The starting design is a 119-residue nanobody that sets all three CDR loops against a universal stress protein family protein from Anaerotignum, around a strand near the end of the target sequence. Every structure and outcome here is computed, so statements about binding describe a predicted interface that no experiment has tested.

Target sequence: MKTKKENILVLVTAGKESKRFMELAKDAAKAGNGDLYILHVAQGENILESGEMYEMQRLANYGCRLGGQVCLCCEQDVAAYISRFAREKDITGVLLEPPVKKEKKSIWKELLERIAALLPPGTCLLSERELAAAAV

Starting nanobody: QVQLVESGGGLVQAGGTLKLSCAASGSNSRPIEMAWYRQAPGKQRELVASITWLHGTTYADSVKGRFTISKDNAENTLYLRMNSLKPEDTAVYYCKATLNEYLELPPYWGQGTQVTVSS

This is the structural model for those sequences.
Amino acid sequence: MKTKKENILVLVTAGKESKRFMELAKDAAKAGNGDLYILHVAQGENILESGEMYEMQRLANYGCRLGGQVCLCCEQDVAAYISRFAREKDITGVLLEPPVKKEKKSIWKELLERIAALLPPGTCLLSERELAAAAV
Amino acid sequence: QVQLVESGGGLVQAGGTLKLSCAASGSNSRPIEMAWYRQAPGKQRELVASITWLHGTTYADSVKGRFTISKDNAENTLYLRMNSLKPEDTAVYYCKATLNEYLELPPYWGQGTQVTVSS
Repeated sequence: MKTKKENILVLVTAGKESKRFMELAKDAAKAGNGDLYILHVAQGENILESGEMYEMQRLANYGCRLGGQVCLCCEQDVAAYISRFAREKDITGVLLEPPVKKEKKSIWKELLERIAALLPPGTCLLSERELAAAAV
Repeated sequence: QVQLVESGGGLVQAGGTLKLSCAASGSNSRPIEMAWYRQAPGKQRELVASITWLHGTTYADSVKGRFTISKDNAENTLYLRMNSLKPEDTAVYYCKATLNEYLELPPYWGQGTQVTVSS
């Protein structure tokens, strides 16, 4: 690789698609000769019940097996946290897993918009579709 | 809002070389994809070349081997190096940037830069 690493951050929800999103992010990081970061951030809401915590632990273990650095934390302002994380770890691409529950979709879109406004200039907000197309 | 400013156009003889630049400003995130389009008088705007954030490139058949698209992510600047220019390359060249489909924003276009190739 000539010049710059593409460090990829994927935000996961402990949902059914989380492994696939981690794999997409891993492939992007590998293609860009960069590091994989896997993040779950609770917004100060009731964190997941024991069943969801168990699934998040399973996904965290999977993320580690992919060679990713896995971070679990609780923040009141998720977008601000992601922006600071992106600067601190030199993240160049951020991928967000959408929520499974339809009632959370509007909150997720608002989060996307706020993240896009706060990300450092060198950081791309990635989409699942773009990454999946590149892998084919 | 994102602003795109093209430069580097001009008059050149057939067989000549030009390098177009497109500087992107006003966005906190880099685009997923950037592209060059052109529009000759009386014709529809057509894709010339595109590049994704992972450096995947696509070229129109009419420019393959002659044109090279590249991007400097640190400067957030898109380039088009045009070699072996032909009179049929005469057009206004436009820069296009696409941020993220989930943001439901339309793609951004520059104002264009004129390229004229004389025989």

Numbering is sequential along each chain and follows no antibody scheme. The nanobody's Arg30 and Ile32 (CDR1), Trp53 (CDR2) and Asn100 (CDR3) gather around the target strand from Cys124 to Leu126. Further along CDR3, Tyr102, Leu103 and Glu104 face the target helix carrying Trp108, Lys109, Leu112 and Glu113. This design is the current lead until a candidate outranks it.

The first candidate changes Leu99 to Trp and Leu103 to Asp in CDR3. Leu99 only grazes target Leu125, while Leu103 rests against target Leu112, Glu113 and Leu125. The pair is expected to reduce affinity and is dropped. No reliable pose emerges, but a carboxylate among leucines and beside a glutamate is a plausible cost, as is the bulk of tryptophan.

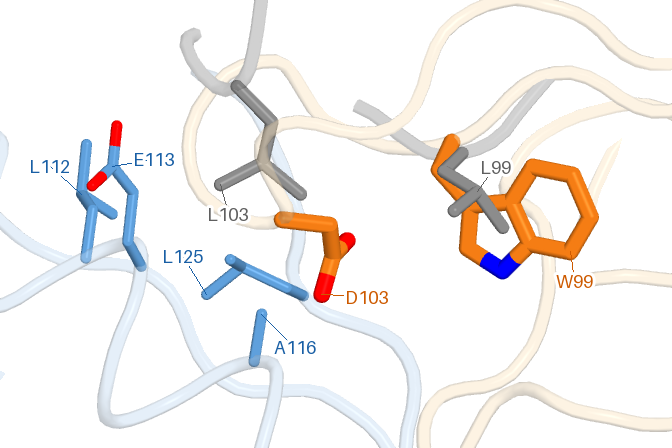
Leu103 to Asp and Leu99 to Trp, overlaid on the earlier pose near target Leu112, Glu113 and Leu125, with old side chains gray, new ones orange and target residues blue. The close-ups each come from a single predicted structure, whose polar contacts are dashed; the text follows the consensus of the predictions, so the two can differ.

Next, Asn100 goes to Asp. The asparagine lies against target Leu125 and hydrogen-bonds to the backbone of Leu125 and Leu126. This candidate ranks lower than the current lead. Its placement is uncertain, though aspartate keeps the shape of asparagine while losing the hydrogen-bond donor that the target strand may need.

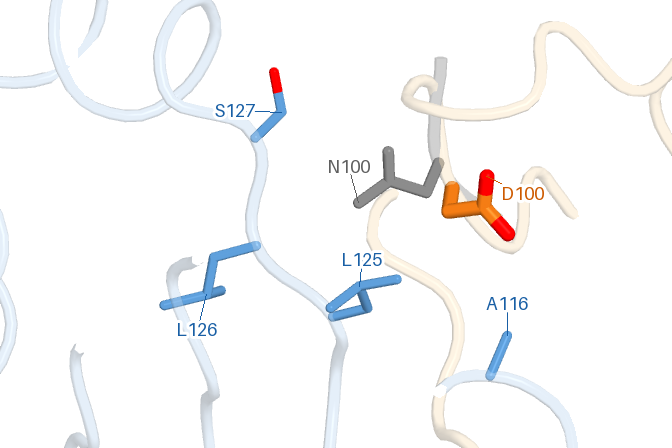
Asn100 to Asp beside target Leu125, Leu126 and Ser127.

Pro31 to Lys is then paired with Asn100 to Arg. Pro31, in CDR1, has only marginal contact with target Cys124, and Asn100 holds the strand backbone. The result is a poorer predicted binder, with no dependable pose. Arginine may be too long to reproduce the asparagine's bonds, but losing the proline could also loosen CDR1.

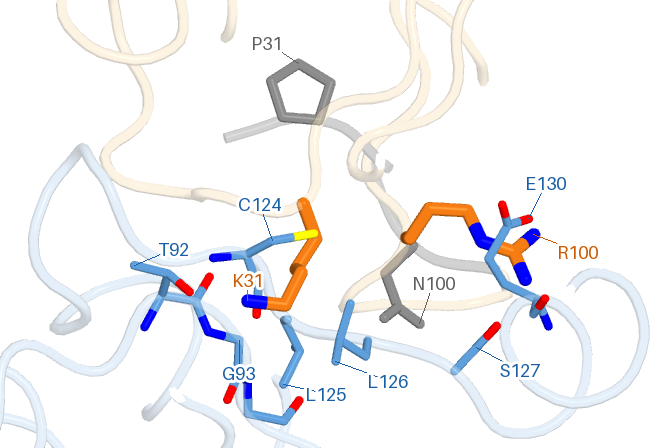
Asn100 to Arg and Pro31 to Lys, overlaid on the earlier pose near target Thr92, Cys124, Leu125 and Glu130.

Tyr102 to Phe removes the hydroxyl from a ring that touches target Trp108, Leu112 and Ser127. Predicted binding is essentially unchanged, and the current lead keeps its tyrosine. The phenylalanine cannot be placed with confidence, but the tie suggests that the hydroxyl contributes little.

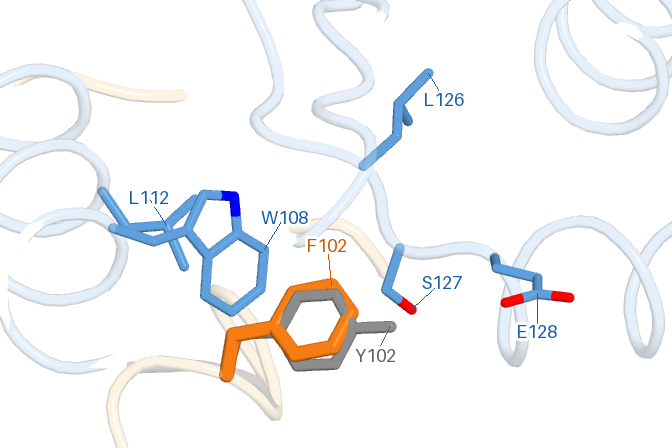
Tyr102 to Phe near target Trp108, Leu112 and Ser127.

Another candidate combines Asn28 to Asp in CDR1 with Leu54 to Thr in CDR2. Asn28 skims the target between Ala116 and Pro121, and Leu54 just reaches target Ala28. The combination is computed to be unfavorable. With such faint original contacts and no trustworthy new pose, the cause is unclear.

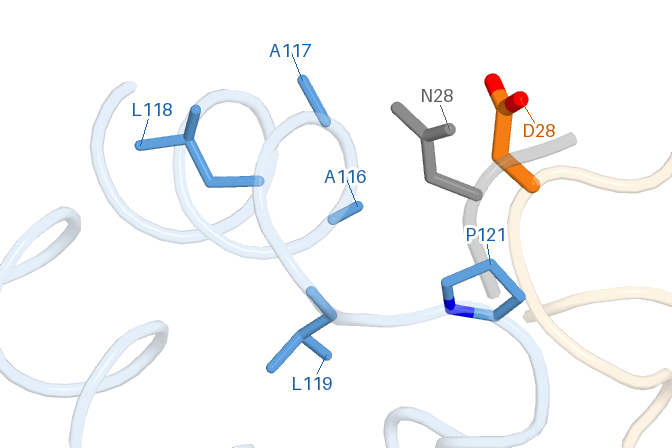
Asn28 to Asp near target Ala116, Leu119 and Pro121.

Arg30 to Lys comes together with Asn100 to Phe. Arg30 forms a salt bridge with target Glu6, lies along Gly122 and Cys124, and pairs its backbone with that of Thr123, while Asn100 bonds to the strand just beyond. The predicted effect is negative, so the starting design remains the current lead. The new contacts are unresolved. Phenylalanine cannot replace the amide's hydrogen bonds and lysine may reach Glu6 less well, so either could be responsible.

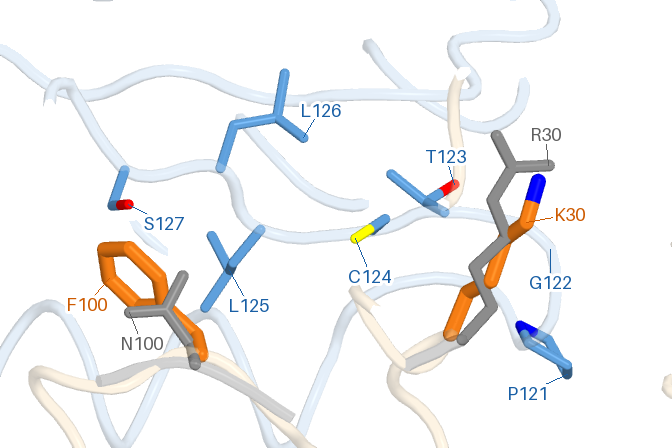
Arg30 to Lys and Asn100 to Phe along the target stretch from Pro121 to Ser127.

Ile32 to Val shortens a CDR1 side chain that sits on target Cys124, Leu126 and Glu130. The mutation is expected to enhance affinity, and this candidate becomes the current lead. Valine keeps only the Glu130 contact, but the nanobody's Asn100 now packs against target Leu126 and Ser127, and its Tyr102 reaches target Pro98. The smaller residue may let CDR3 settle closer.

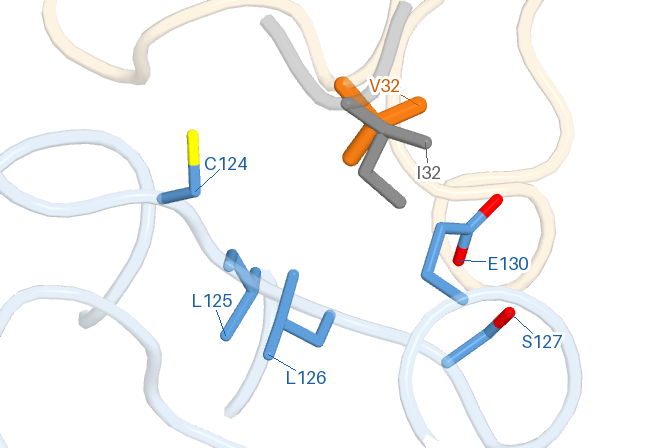
Ile32 to Val beside target Cys124, Leu126 and Glu130.

On that background, Ser29 goes to Gln and His55 to Ile. Ser29, in CDR1, touches target Ala116 and shares a backbone hydrogen bond with it, while His55, in CDR2, brushes target Lys4. The candidate ranks far lower and yields no convincing pose. A long polar side chain may suit the nonpolar surface around Ala116 badly, although its effect cannot be separated from that of Ile55.

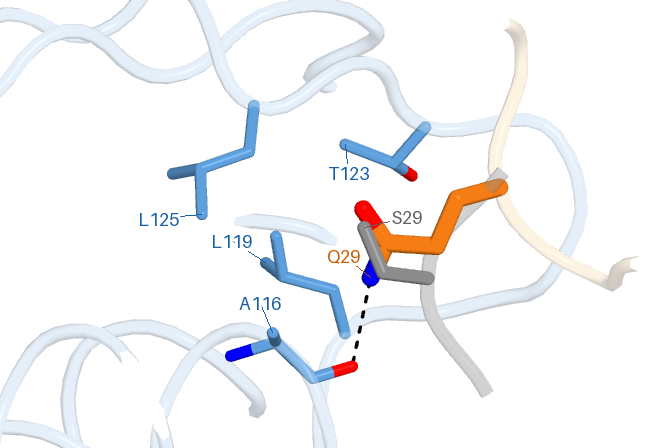
Ser29 to Gln near target Ala116, Leu119 and Leu125.

Ser29 to Leu is tried with Glu101 to Met. Ser29 again starts on target Ala116, and Glu101, in CDR3, has only fleeting contact with target Ser127 and Arg129 in the current lead. The pair is computed to be favorable, and both mutations carry forward. Leu29 gives up the backbone bond but nestles against target Ala116 and Leu119, while Met101 hardly meets Arg129. The nanobody's Asn28 and Arg30 gain hydrogen bonds to the backbone of target Gly122, and its Trp53 meets target Glu6, though the CDR3 contacts that arrived with Val32 are lost. Hydrophobic anchoring of CDR1 is a likely explanation, but neither mutation is tested alone.

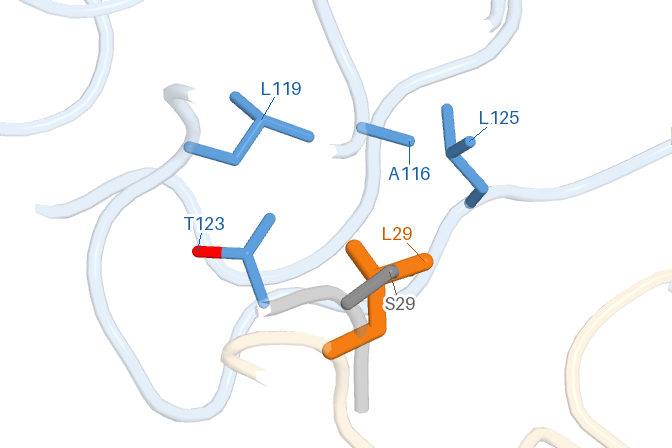
Ser29 to Leu near target Ala116, Leu119 and Leu125.

Leu103 to Ile moves the branch point of a side chain now resting on target Leu112. This makes a poorer predicted binder, and leucine stays. Isoleucine holds no lasting contact with the target, suggesting that shape matters here as well as hydrophobicity.

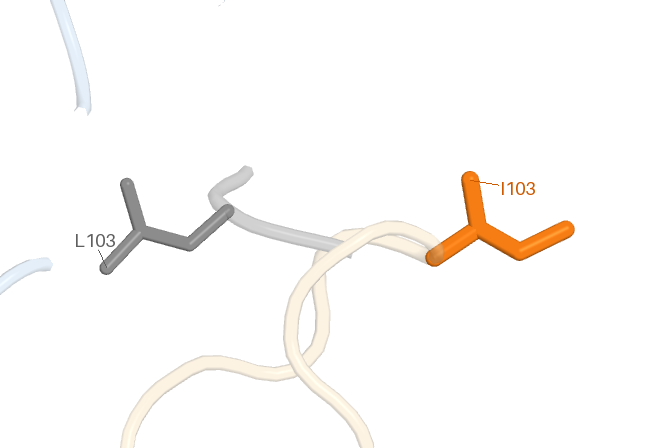
Leu103 to Ile, with the earlier nanobody overlaid on the new pose and no target residue near enough to draw.

The following candidate changes Leu29 to Asp and Asn100 to Gln. Leu29 covers target Ala116 and Leu119, and Asn100 touches target Leu125 and bonds to its backbone. Affinity is expected to fall sharply. There is no reliable pose, but aspartate would put a charge on a nonpolar patch, and glutamine's extra methylene could push the amide out of register.

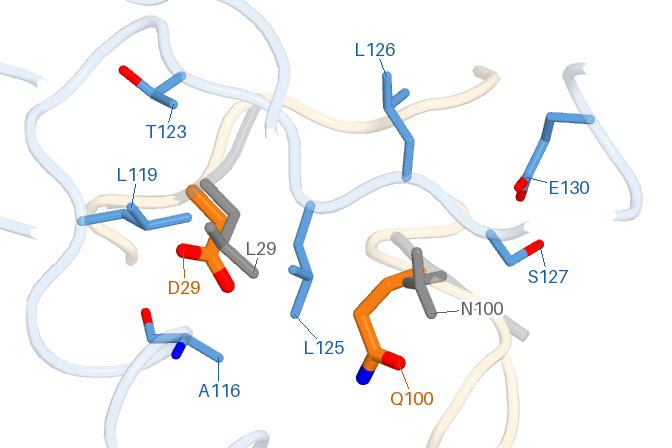
Leu29 to Asp and Asn100 to Gln near target Ala116, Leu119, Leu125 and Leu126.

Arg30 to Glu reverses the charge of the residue that pairs with target Glu6 and lies along Gly122 to Cys124. The predicted effect is strongly negative. Glu30 retains the packing on target Gly122 and Cys124 and the backbone bond to Thr123, but the salt bridge and the hydrogen bond to Gly122 disappear. The nanobody's Trp53 also loses contact with Glu6. Since the packing at position 30 survives, the loss probably reflects arginine's charge and hydrogen bonding, perhaps with added repulsion from Glu6.

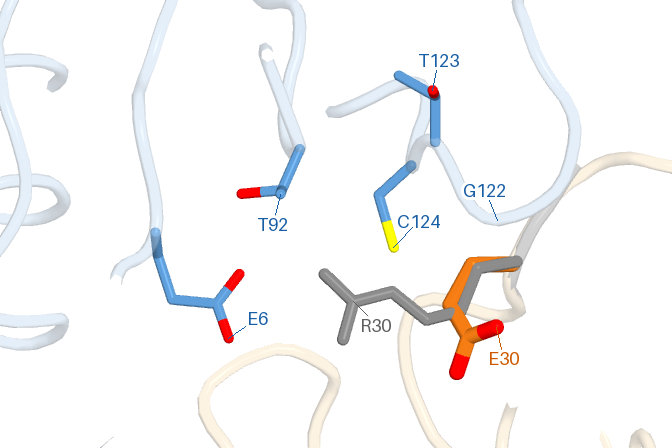
Arg30 to Glu among target Glu6, Gly122, Thr123 and Cys124.

In CDR3, Thr98 to Arg is combined with Tyr102 to Arg. Thr98 has no persistent target contact, whereas Tyr102 lies against target Trp108, Leu112, Leu126 and Ser127. The candidate ranks higher and takes over as the current lead. Arg98 forms a salt bridge with target Glu130 and also presses against Arg129 despite their like charges. Arg102 meets target Glu113, without a modelled salt bridge. Elsewhere, Val32 regains target Cys124, Asn100 hydrogen-bonds to target Glu130, and Leu103 reaches target Trp108. Positive charge near the glutamates may outweigh the lost aromatic packing, though the credit belongs to the pair.

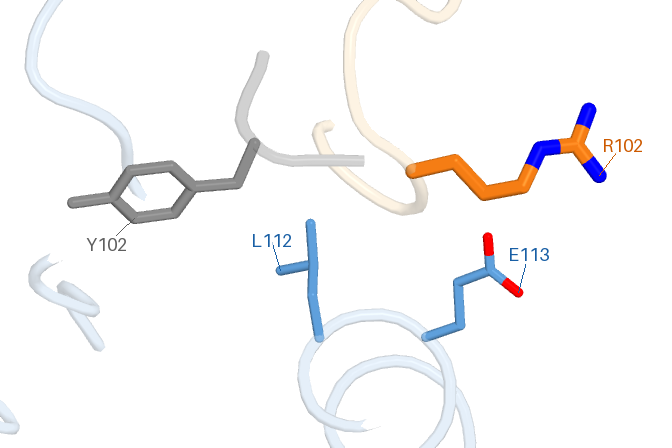
Tyr102 to Arg near target Leu112 and Glu113, with the earlier nanobody overlaid on the new pose.

His55 to Arg alters a CDR2 residue that now lightly touches target Glu6. The mutation is computed to be unfavorable and is not kept. Arg55 does form a salt bridge with Glu6, so the contacts do not explain the result. A further partner may offer little to a glutamate already paired with the nanobody's Arg30.

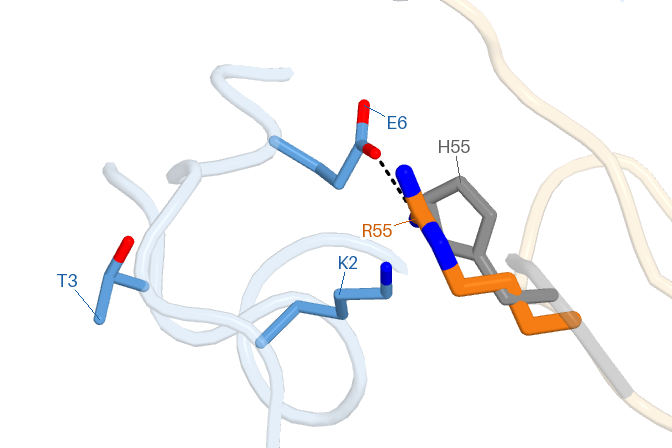
His55 to Arg near target Lys2, Thr3 and Glu6.

Pro107 to Asp changes a CDR3 residue with no stable contact to the target. This candidate ranks lower. Asp107 makes no lasting contact either, and Trp53 picks up target Leu131. However, Arg98 loses its salt bridge to target Glu130 and its packing against Arg129, and Val32 leaves target Cys124. The proline may support the loop shape that positions Arg98, or the new charge may draw that arginine away.

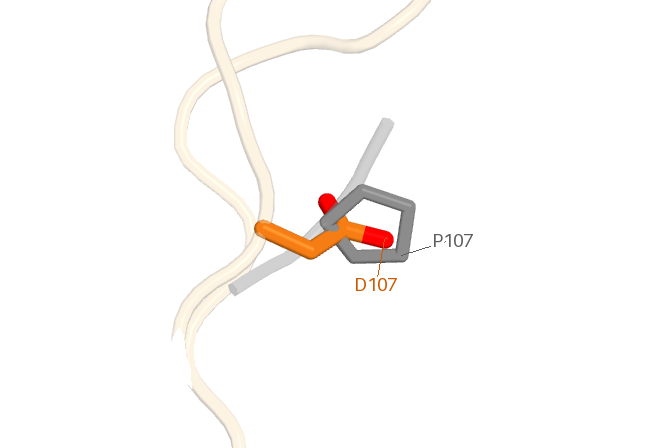
Pro107 to Asp, with no target residue near enough to draw.

The best design overall carries Ser29 to Leu, Ile32 to Val, Thr98 to Arg, Glu101 to Met and Tyr102 to Arg. It ranks far higher than the starting design, and its interface is predicted with confidence.

Final nanobody: QVQLVESGGGLVQAGGTLKLSCAASGSNLRPVEMAWYRQAPGKQRELVASITWLHGTTYADSVKGRFTISKDNAENTLYLRMNSLKPEDTAVYYCKARLNMRLELPPYWGQGTQVTVSS

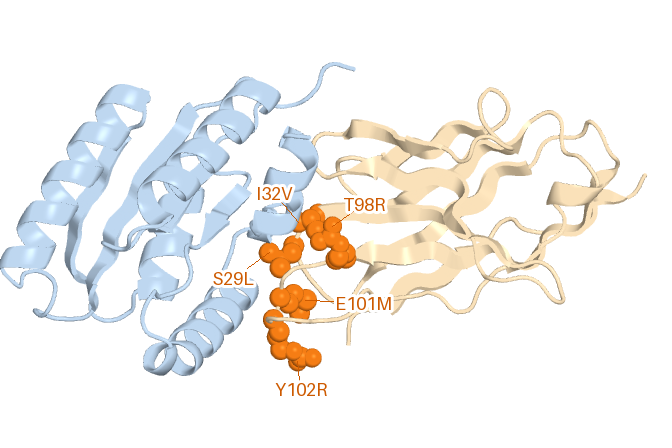
The final complex, with the target pale blue, the nanobody pale orange and the side chains that differ from the start as orange spheres.

The predictions favor a binder that hydrogen-bonds to the target backbone from Gly122 to Leu125 and places positive charge by the surrounding glutamates. The clearest preferences are Arg30, opposite target Glu6, and the short amide of Asn100 against target Leu125, as every candidate replacing either ranks lower. They also favor a compact Val32 over target Cys124 and Glu130, and leucine at 103, which ends up against target Lys105 and Trp108. A hydrophobic Leu29 on target Ala116, Leu119 and Leu125 is supported as part of a paired change, as are Arg98 and Arg102 by target Glu130 and Glu113. Trp53 covers target Glu6, Ile8, Ala28, Cys124 and Leu126, though it is never varied.

The predictions disfavor acidic residues at nanobody positions 30, 100 and 107, isoleucine at 103 and arginine at 55. Less certainly, because they come with other mutations, they also disfavor glutamine or aspartate at 29, aspartate at 103 and larger side chains at 100.